# Tuning a minibinder against a Streptomyces immunity protein

The target is immunity protein 50 of a polymorphic toxin system, from Streptomyces fumanus.

Target sequence: MSVSDWTHILRHGGLTDLYEDPPAPDLCQIFYAHIDERGDSVTLGFSTNSLPTTVPLEWQEQEYNTVEFFLTFSEIADLQVTDWGPSCAQQIDVARGDDERFDVRLGSTQRGISFTSPSVELTRRRAYLAAHTE

Starting binder: GLPFDNKDFSISISHKGGDLYVLVQKKDDDKVKGAFFKISENGDITPQSSDSLNDFFPFPLDDFEFEDLLKDDFYRDFFKKIFFNQ

Modelled complex:
């Protein structure tokens, strides 16, 4: 996965509302996925301990150490789900394709979820204080 | 692989502690029916209490009629194909 493709997709999705430079892929953990009942959209949830450089007003008086952001891909195509088990869920690979579509894969080439989408949107953001594990 | 058809279910997945926590829901008339289960690393599928939903899913959830879809062989086989390709 190209870090430049990751950063481009996050900027395109609107994460620059929070981060001048989006967090690198190894600073983000995927913890959530949702496929809507029509199979037309996928929402992926990420968590990071990287603090925002642009702090929303609703967070300025709040103690937090964790940011969650949710990216929704719409008008998805070529959705494939193959043997999606617990071991697959922590690897994400995003790329910008030649046709101005995003290629998204959770898991490996043989196991996980993959799809393409012409769009990505930051649909939700949260901040909270979590207990850290060392 | 073959194109995926989620059979009009919404599928929500939360990764926690090396396991998958899965909520499937379907609107049926004016009701929402759902099933909540854990898939462990060894492949075991264990129903989960609806009382613990908020521990795993970050959004407020609408009330739904809890249905043990895993007792029905059709749905059990469907979810096994999705998560274990068997």
């Amino acid at each position: 996965m190209s870090v430049s493709d990751w950063t481009h997709i996050l900027r395109h999705g609107g994460l620059t509302d929070l981060y001048e430079d989006p967090p690198a892929p190894d600073l983000c953990q995927i913890f959530y996925a949702h496929i809507d009942e029509r199979g037309d959209s996928v929402t992926l949830g990420f968590s990071t301990n990287s603090l925002p450089t642009t702090v929303p007003l609703e967070w300025q008086e709040q103690e937090y150490n964790t940011v969650e952001f949710f990216l929704t891909f719409s008008e998805i195509a070529d959705l494939q789900v193959t043997d999606w088990g617990p071991s697959c869920a922590q690897q994400i690979d995003v790329a910008r394709g030649d046709d101005e579509r995003f290629d998204v894969r959770l898991g490996s080439t043989q196991r996980g979820i993959s799809f393409t989408s012409p769009s990505v949107e930051l649909t939700r953001r949260r901040a909270y204080l979590a207990a850290h594990t060392e | 692989g073959l194109p995926f058809d989620n059979k009009d279910f919404s599928i929500s997945i939360s990764h926690k502690g090396g396991d998958l926590y899965v909520l499937v829901q379907k609107k049926d008339d004016d009701k929402v029916k759902g099933a909540f289960f854990k898939i462990s690393e060894n492949g075991d599928i264990t129903p989960q209490s609806s009382d613990s939903l908020n521990d795993f899913f970050p959004f407020p959830l609408d009330d739904f009629e809890f249905e043990d879809l895993l007792k029905d062989d059709f749905y059990r086989d469907f979810f096994k194909k999705i998560f274990f390709n068997q």

All structures and changes in binding described here are computed predictions, not measurements.

## Trial 1

What does Ser10Ile do in the binder's first strand?

Prediction: The modelled interface deteriorates, so the starting design remains the parent. Serine rests against target Asp36 and Glu37, whereas isoleucine only grazes that region, and binder Asn6 loses its hydrogen bond to the Asp36 backbone. A branched, greasy side chain probably fits this acidic loop poorly.

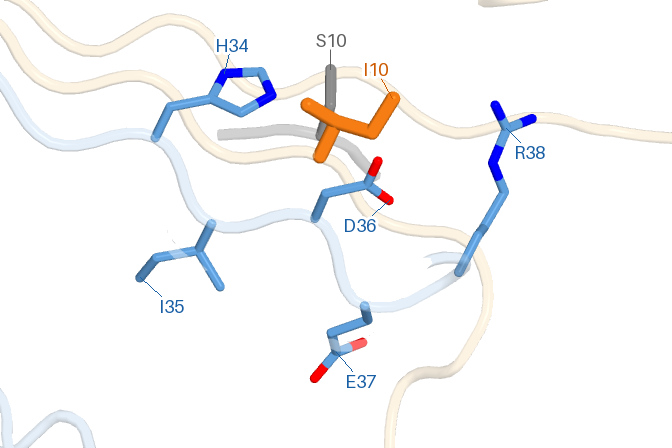
Ser10Ile, with the old side chain gray, the new one orange and target residues His34 to Arg38 blue. Here and below, any dashes link polar atoms that lie close in one sampled model; the text goes by what most predictions agree on, which may be fewer bonds.

## Trial 2

How does the binder fare with the loop swaps Phe9Val/Gly18Val?

Prediction: It ranks lower. Val9 gains a backbone hydrogen bond with target Glu37, and position 18 still only brushes target Pro86, so the contacts do not explain the decline.

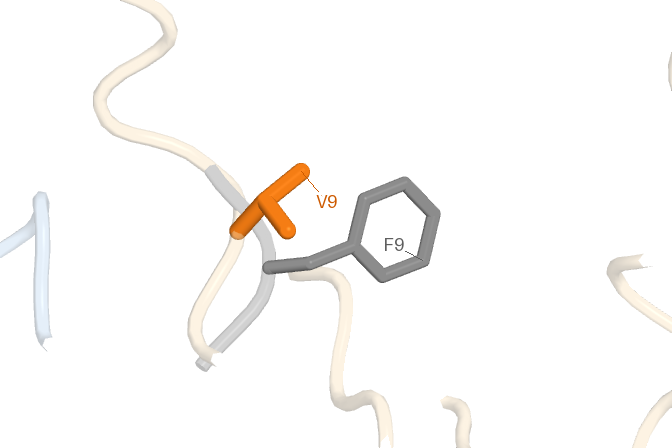
Phe9Val, with no target residue near enough to draw.

## Trial 3

What follows from His15Arg/Phe83Pro, in the binder's first strand and second helix?

Prediction: The calculation disfavors the pair. Arg15 keeps the backbone bond to target Phe31 but trades packing against Phe31, Trp84 and Ala89 for Gln90. Pro83 also gives up contact with target Trp84. Uncovering that tryptophan may be costly, though neither swap is tested alone.

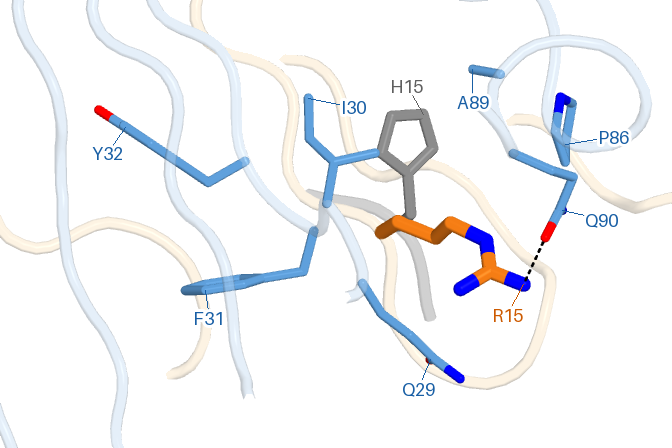
His15Arg near target Phe31, Ala89 and Gln90.

## Trial 4

Does Leu2Ile/Ile11Phe, in the binder's opening loop and first strand, make a difference?

Prediction: The ranking is about the same, and the parent stays. Position 2 loses only a faint contact. Phe11 keeps the backbone pairing with target Ile35 and adds a bond from its backbone to His34, neither of which uses the new ring.

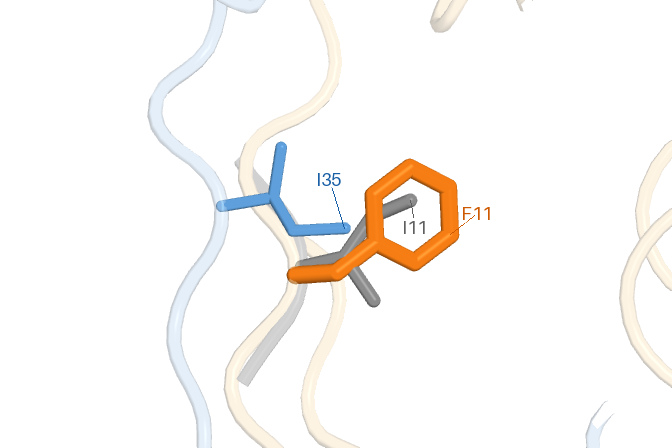
Ile11Phe beside target Ile35.

## Trial 5

What about His15Ile/Ile39Val, in the binder's first and third strands?

Prediction: The pair is predicted to be harmless, but is not carried forward. Ile15 retains target Phe31 and Ala89 while losing Trp84, and Val39 settles against target Pro86. These changes may offset each other.

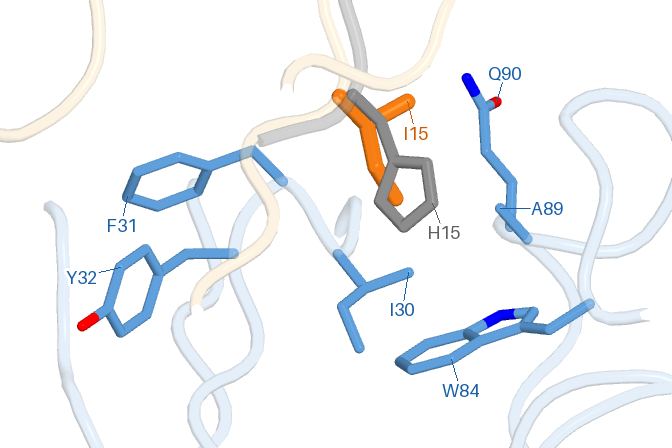
His15Ile among target Phe31, Trp84 and Ala89.

## Trial 6

How do the smaller polar side chains of His15Asn/Leu20Ser suit the binder's first two strands?

Prediction: The modelled interface improves, and this design becomes the parent. Asn15 stays against target Phe31 and exchanges packing on Trp84 and Ala89 for a hydrogen bond to the Pro86 backbone. Where Leu20 lay across target Trp84 to Pro86, serine hydrogen-bonds to Trp84 and still touches Pro86. Short polar groups seem to satisfy bonding partners within this otherwise nonpolar patch.

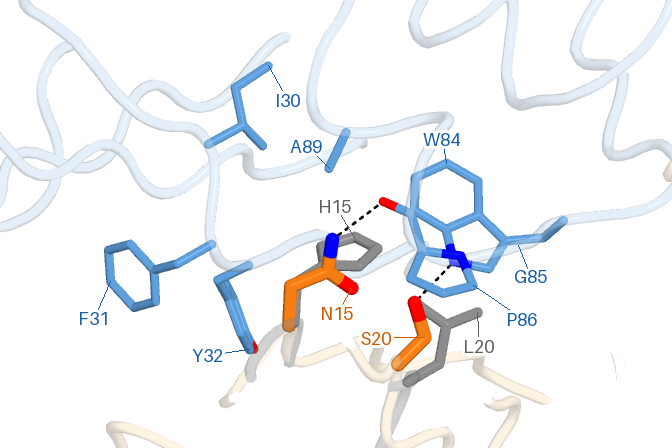
His15Asn/Leu20Ser with target Phe31, Trp84, Gly85 and Pro86.

## Trial 7

What happens when Ser20Ala removes a hydroxyl from the binder's second strand?

Prediction: Predicted affinity decreases, so Ser20 stays. Alanine still meets target Pro86 but cannot hydrogen-bond to Trp84 through its side chain, and binder Ile39 loses its packing on that tryptophan. This suggests that the hydroxyl matters, beyond serine's small size.

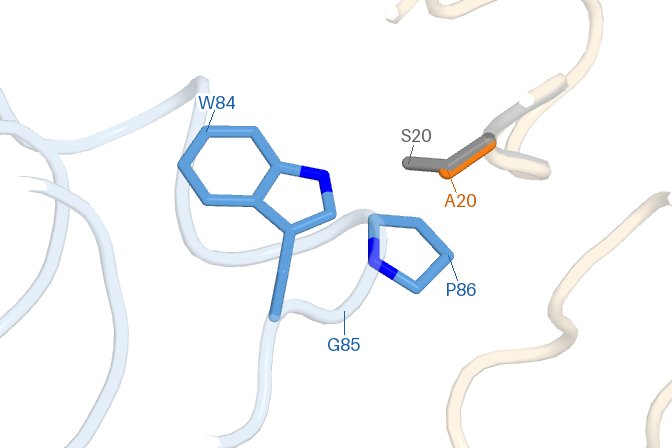
Ser20Ala beside target Trp84, Gly85 and Pro86.

## Trial 8

What does a positive charge from Phe9Arg do in the binder's opening loop?

Prediction: The swap is predicted to be harmful. Unlike the loosely placed phenylalanine, arginine forms a salt bridge and a backbone bond with target Glu37. However, binder Asp8 loses its own backbone bond to Glu37 and sits near that like charge, while binder Ser10 loses its packing there. The disturbance may outweigh the new attraction.

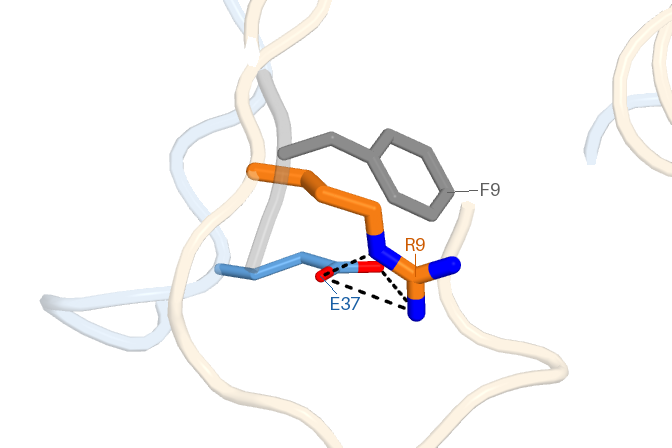
Phe9Arg next to target Glu37.

## Trial 9

How does Asp8Asn/Ile13Thr, in the binder's opening loop and first strand, compare with the parent?

Prediction: It ranks far lower. Asn8 loses the backbone bond to target Glu37. Thr13 adds a hydrogen bond to target Ala33 but no longer leans on Trp84, and the bonds from binder Asn15 and Ser20 to target Pro86 and Trp84 vanish. A hydrophobic residue at 13 may support this whole patch, although the swaps are not separated here.

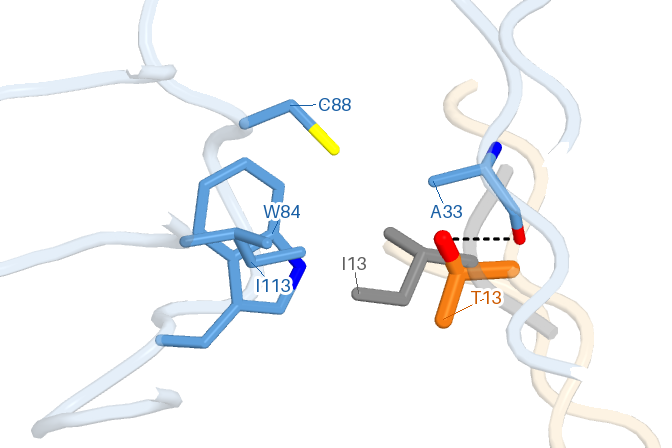
Ile13Thr among target Ala33, Trp84, Cys88 and Ile113.

## Trial 10

What is the effect of Phe9Leu, which takes an aromatic ring out of the binder's loop?

Prediction: The modelled interface is about as good, and the parent is kept. Both residues merely skim target Asp36 and Glu37. Binder Asp8 loses its backbone bond to Glu37 at no evident cost.

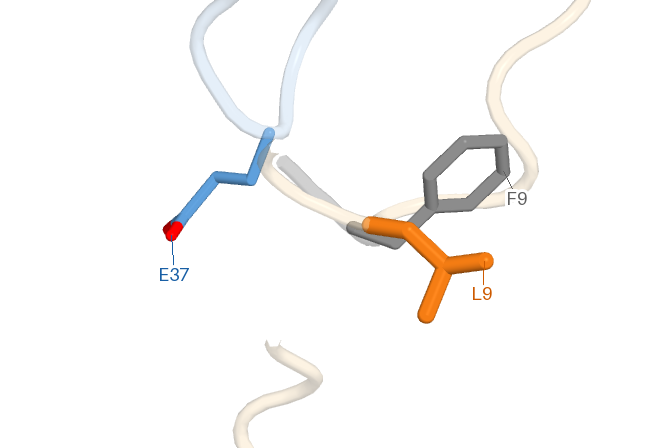
Phe9Leu near target Glu37.

## Trial 11

What does the same exchange, Phe83Leu, do in the binder's second helix?

Prediction: The calculation favors it, and it joins the parent. Phenylalanine lay against target Trp84, whereas Leu83 makes backbone hydrogen bonds with target Asp83 and Trp84. Binder Ile82 loses contacts, but binder Phe84 and Asn85 now rest on target Asp83 and Thr82, respectively. The smaller side chain may let the binder's tail seat better.

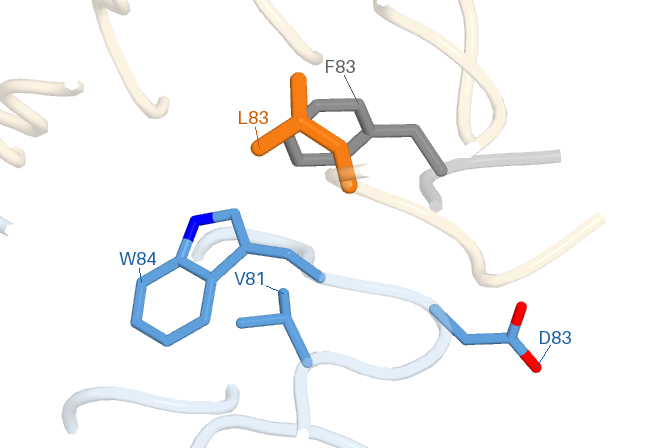
Phe83Leu with target Val81, Asp83 and Trp84.

## Trial 12

How does the loop swap Phe9Leu fare in this new parent?

Prediction: This time it ranks lower. Position 9 again hardly reaches the target, while binder Phe4 leaves target Ile35 and gains contacts with Leu79 and Gln80. The cause is unclear, but a swap tolerated in one parent need not be tolerated in another.

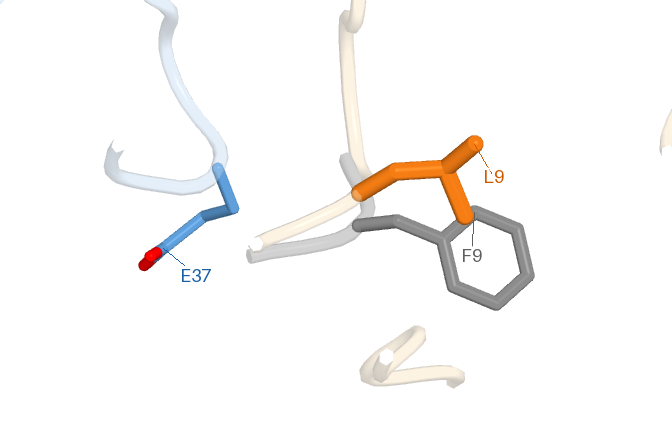
Phe9Leu alongside target Glu37.

## Trial 13

What comes of Asp8Asn/Asn85Gly, in loops near opposite ends of the binder?

Prediction: Predicted affinity is essentially unchanged, and the parent stands. Asn8 keeps the backbone bond to target Glu37, while Gly85 gives up packing against target Thr82. Tolerance of Asp8Asn here hints that Ile13Thr drove the large drop in trial 9.

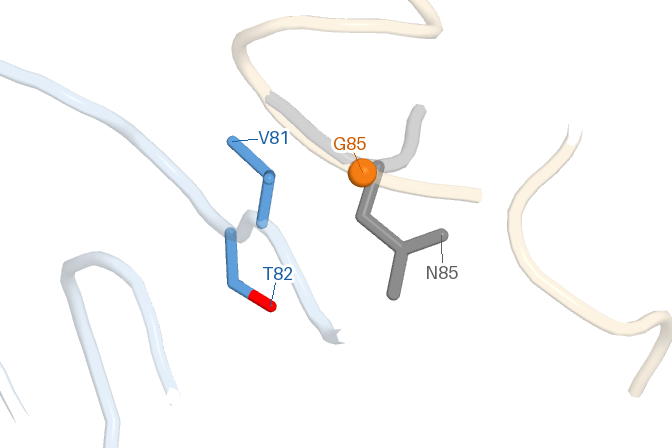
Asn85Gly near target Val81 and Thr82.

## Trial 14

How does the binder respond to Phe4Ile/Ile13Lys, in its opening loop and first strand?

Prediction: The modelled interface deteriorates sharply. The binder shifts, and Ile4 keeps none of phenylalanine's contacts with target Ile35, Leu79 and Val81. Binder Asn6 and Asp8 lose their bonds to the target's acidic loop. Lys13 still touches target Trp84 and bonds to the Gly85 backbone, but brings a charge into largely nonpolar surroundings. Either swap could be responsible.

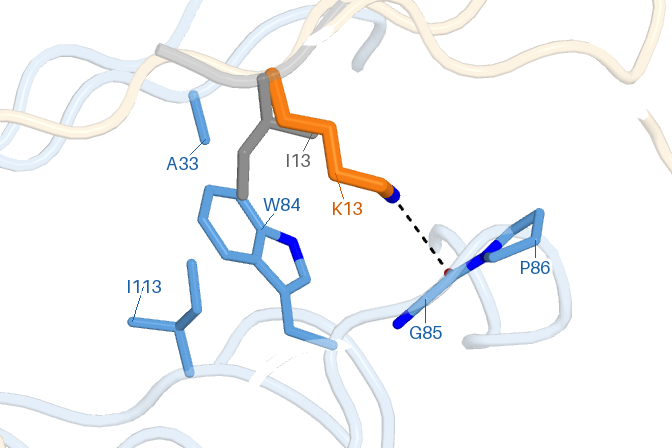
Ile13Lys among target Ala33, Trp84, Gly85 and Ile113.

## Trial 15

What does Asp5Gln/Ser10Ile do to that same loop and strand?

Prediction: The pair is disfavored by the calculation. Position 5 has no lasting target contact either way. Ile10 keeps serine's packing on target Asp36 but not Glu37, and binder Phe4 loses its hydrophobic contacts. Together with trial 1, this points toward isoleucine as the likelier cause.

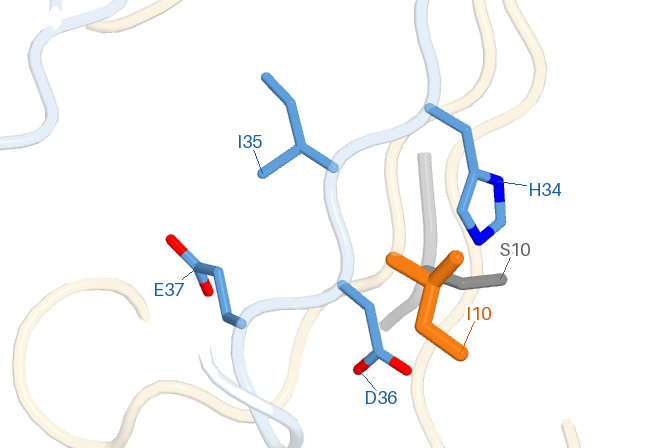
Ser10Ile beside target His34, Ile35, Asp36 and Glu37.

## Trial 16

Where does Leu83Phe/Gln86Asn, in the binder's second helix and tail, leave the design?

Prediction: Predicted affinity decreases. Phe83 regains packing on target Trp84 but forfeits the backbone bonds to Asp83 and Trp84, and binder Phe84 and Asn85 lose their packing. Asn86 sheds only a faint contact, so undoing trial 11 probably explains the result.

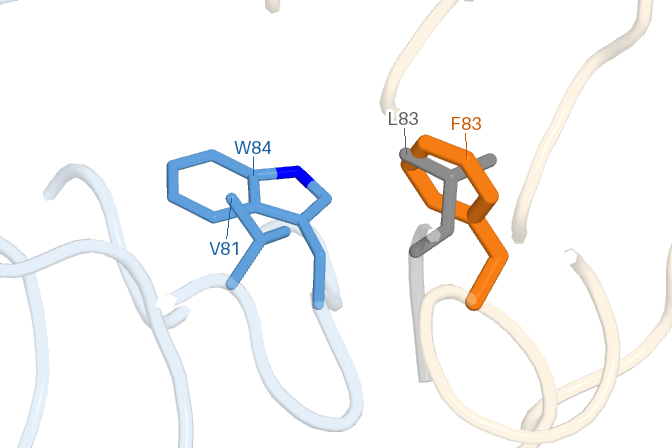
Leu83Phe with target Val81 and Trp84.

## What the target asks of a binder

The best design carries His15Asn/Leu20Ser/Phe83Leu, ranks far higher than the start and has a confidently predicted interface.

Final binder: GLPFDNKDFSISISNKGGDSYVLVQKKDDDKVKGAFFKISENGDITPQSSDSLNDFFPFPLDDFEFEDLLKDDFYRDFFKKILFNQ

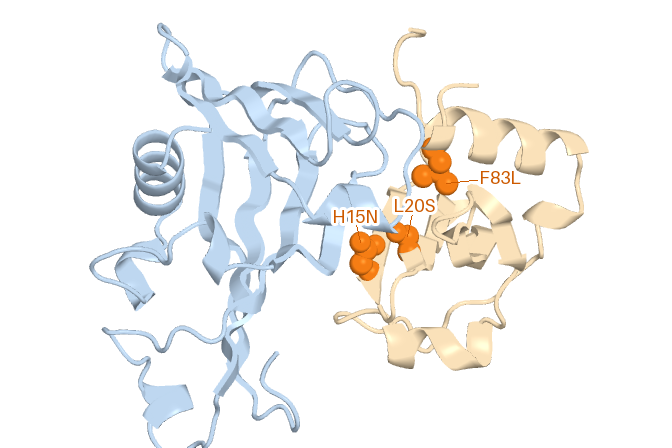
The final complex, with the target pale blue, the binder pale orange and the changed side chains as orange spheres.

The predictions favor a binder strand whose residues 11, 13 and 15 pair through their backbones with target Ile35, Ala33 and Phe31. Around target Trp84 and Pro86, they favor hydrophobic Ile13 together with short, polar Asn15 and Ser20. At binder position 83 they prefer leucine, with its backbone bonding, to phenylalanine.

Elsewhere, the favored design keeps a small Ser10 against the target's acidic loop and an aromatic Phe4 on target Ile35, Leu79 and Val81. Binder Phe57, Pro58 and Phe59 cover target Tyr32, although no trial tests them.

The calculations argue against isoleucine at binder position 10, alanine at 20 and arginine at 9, despite its salt bridge. Polar or charged residues at 13 also look risky, since both of the largest predicted losses include one, though each comes with a second swap.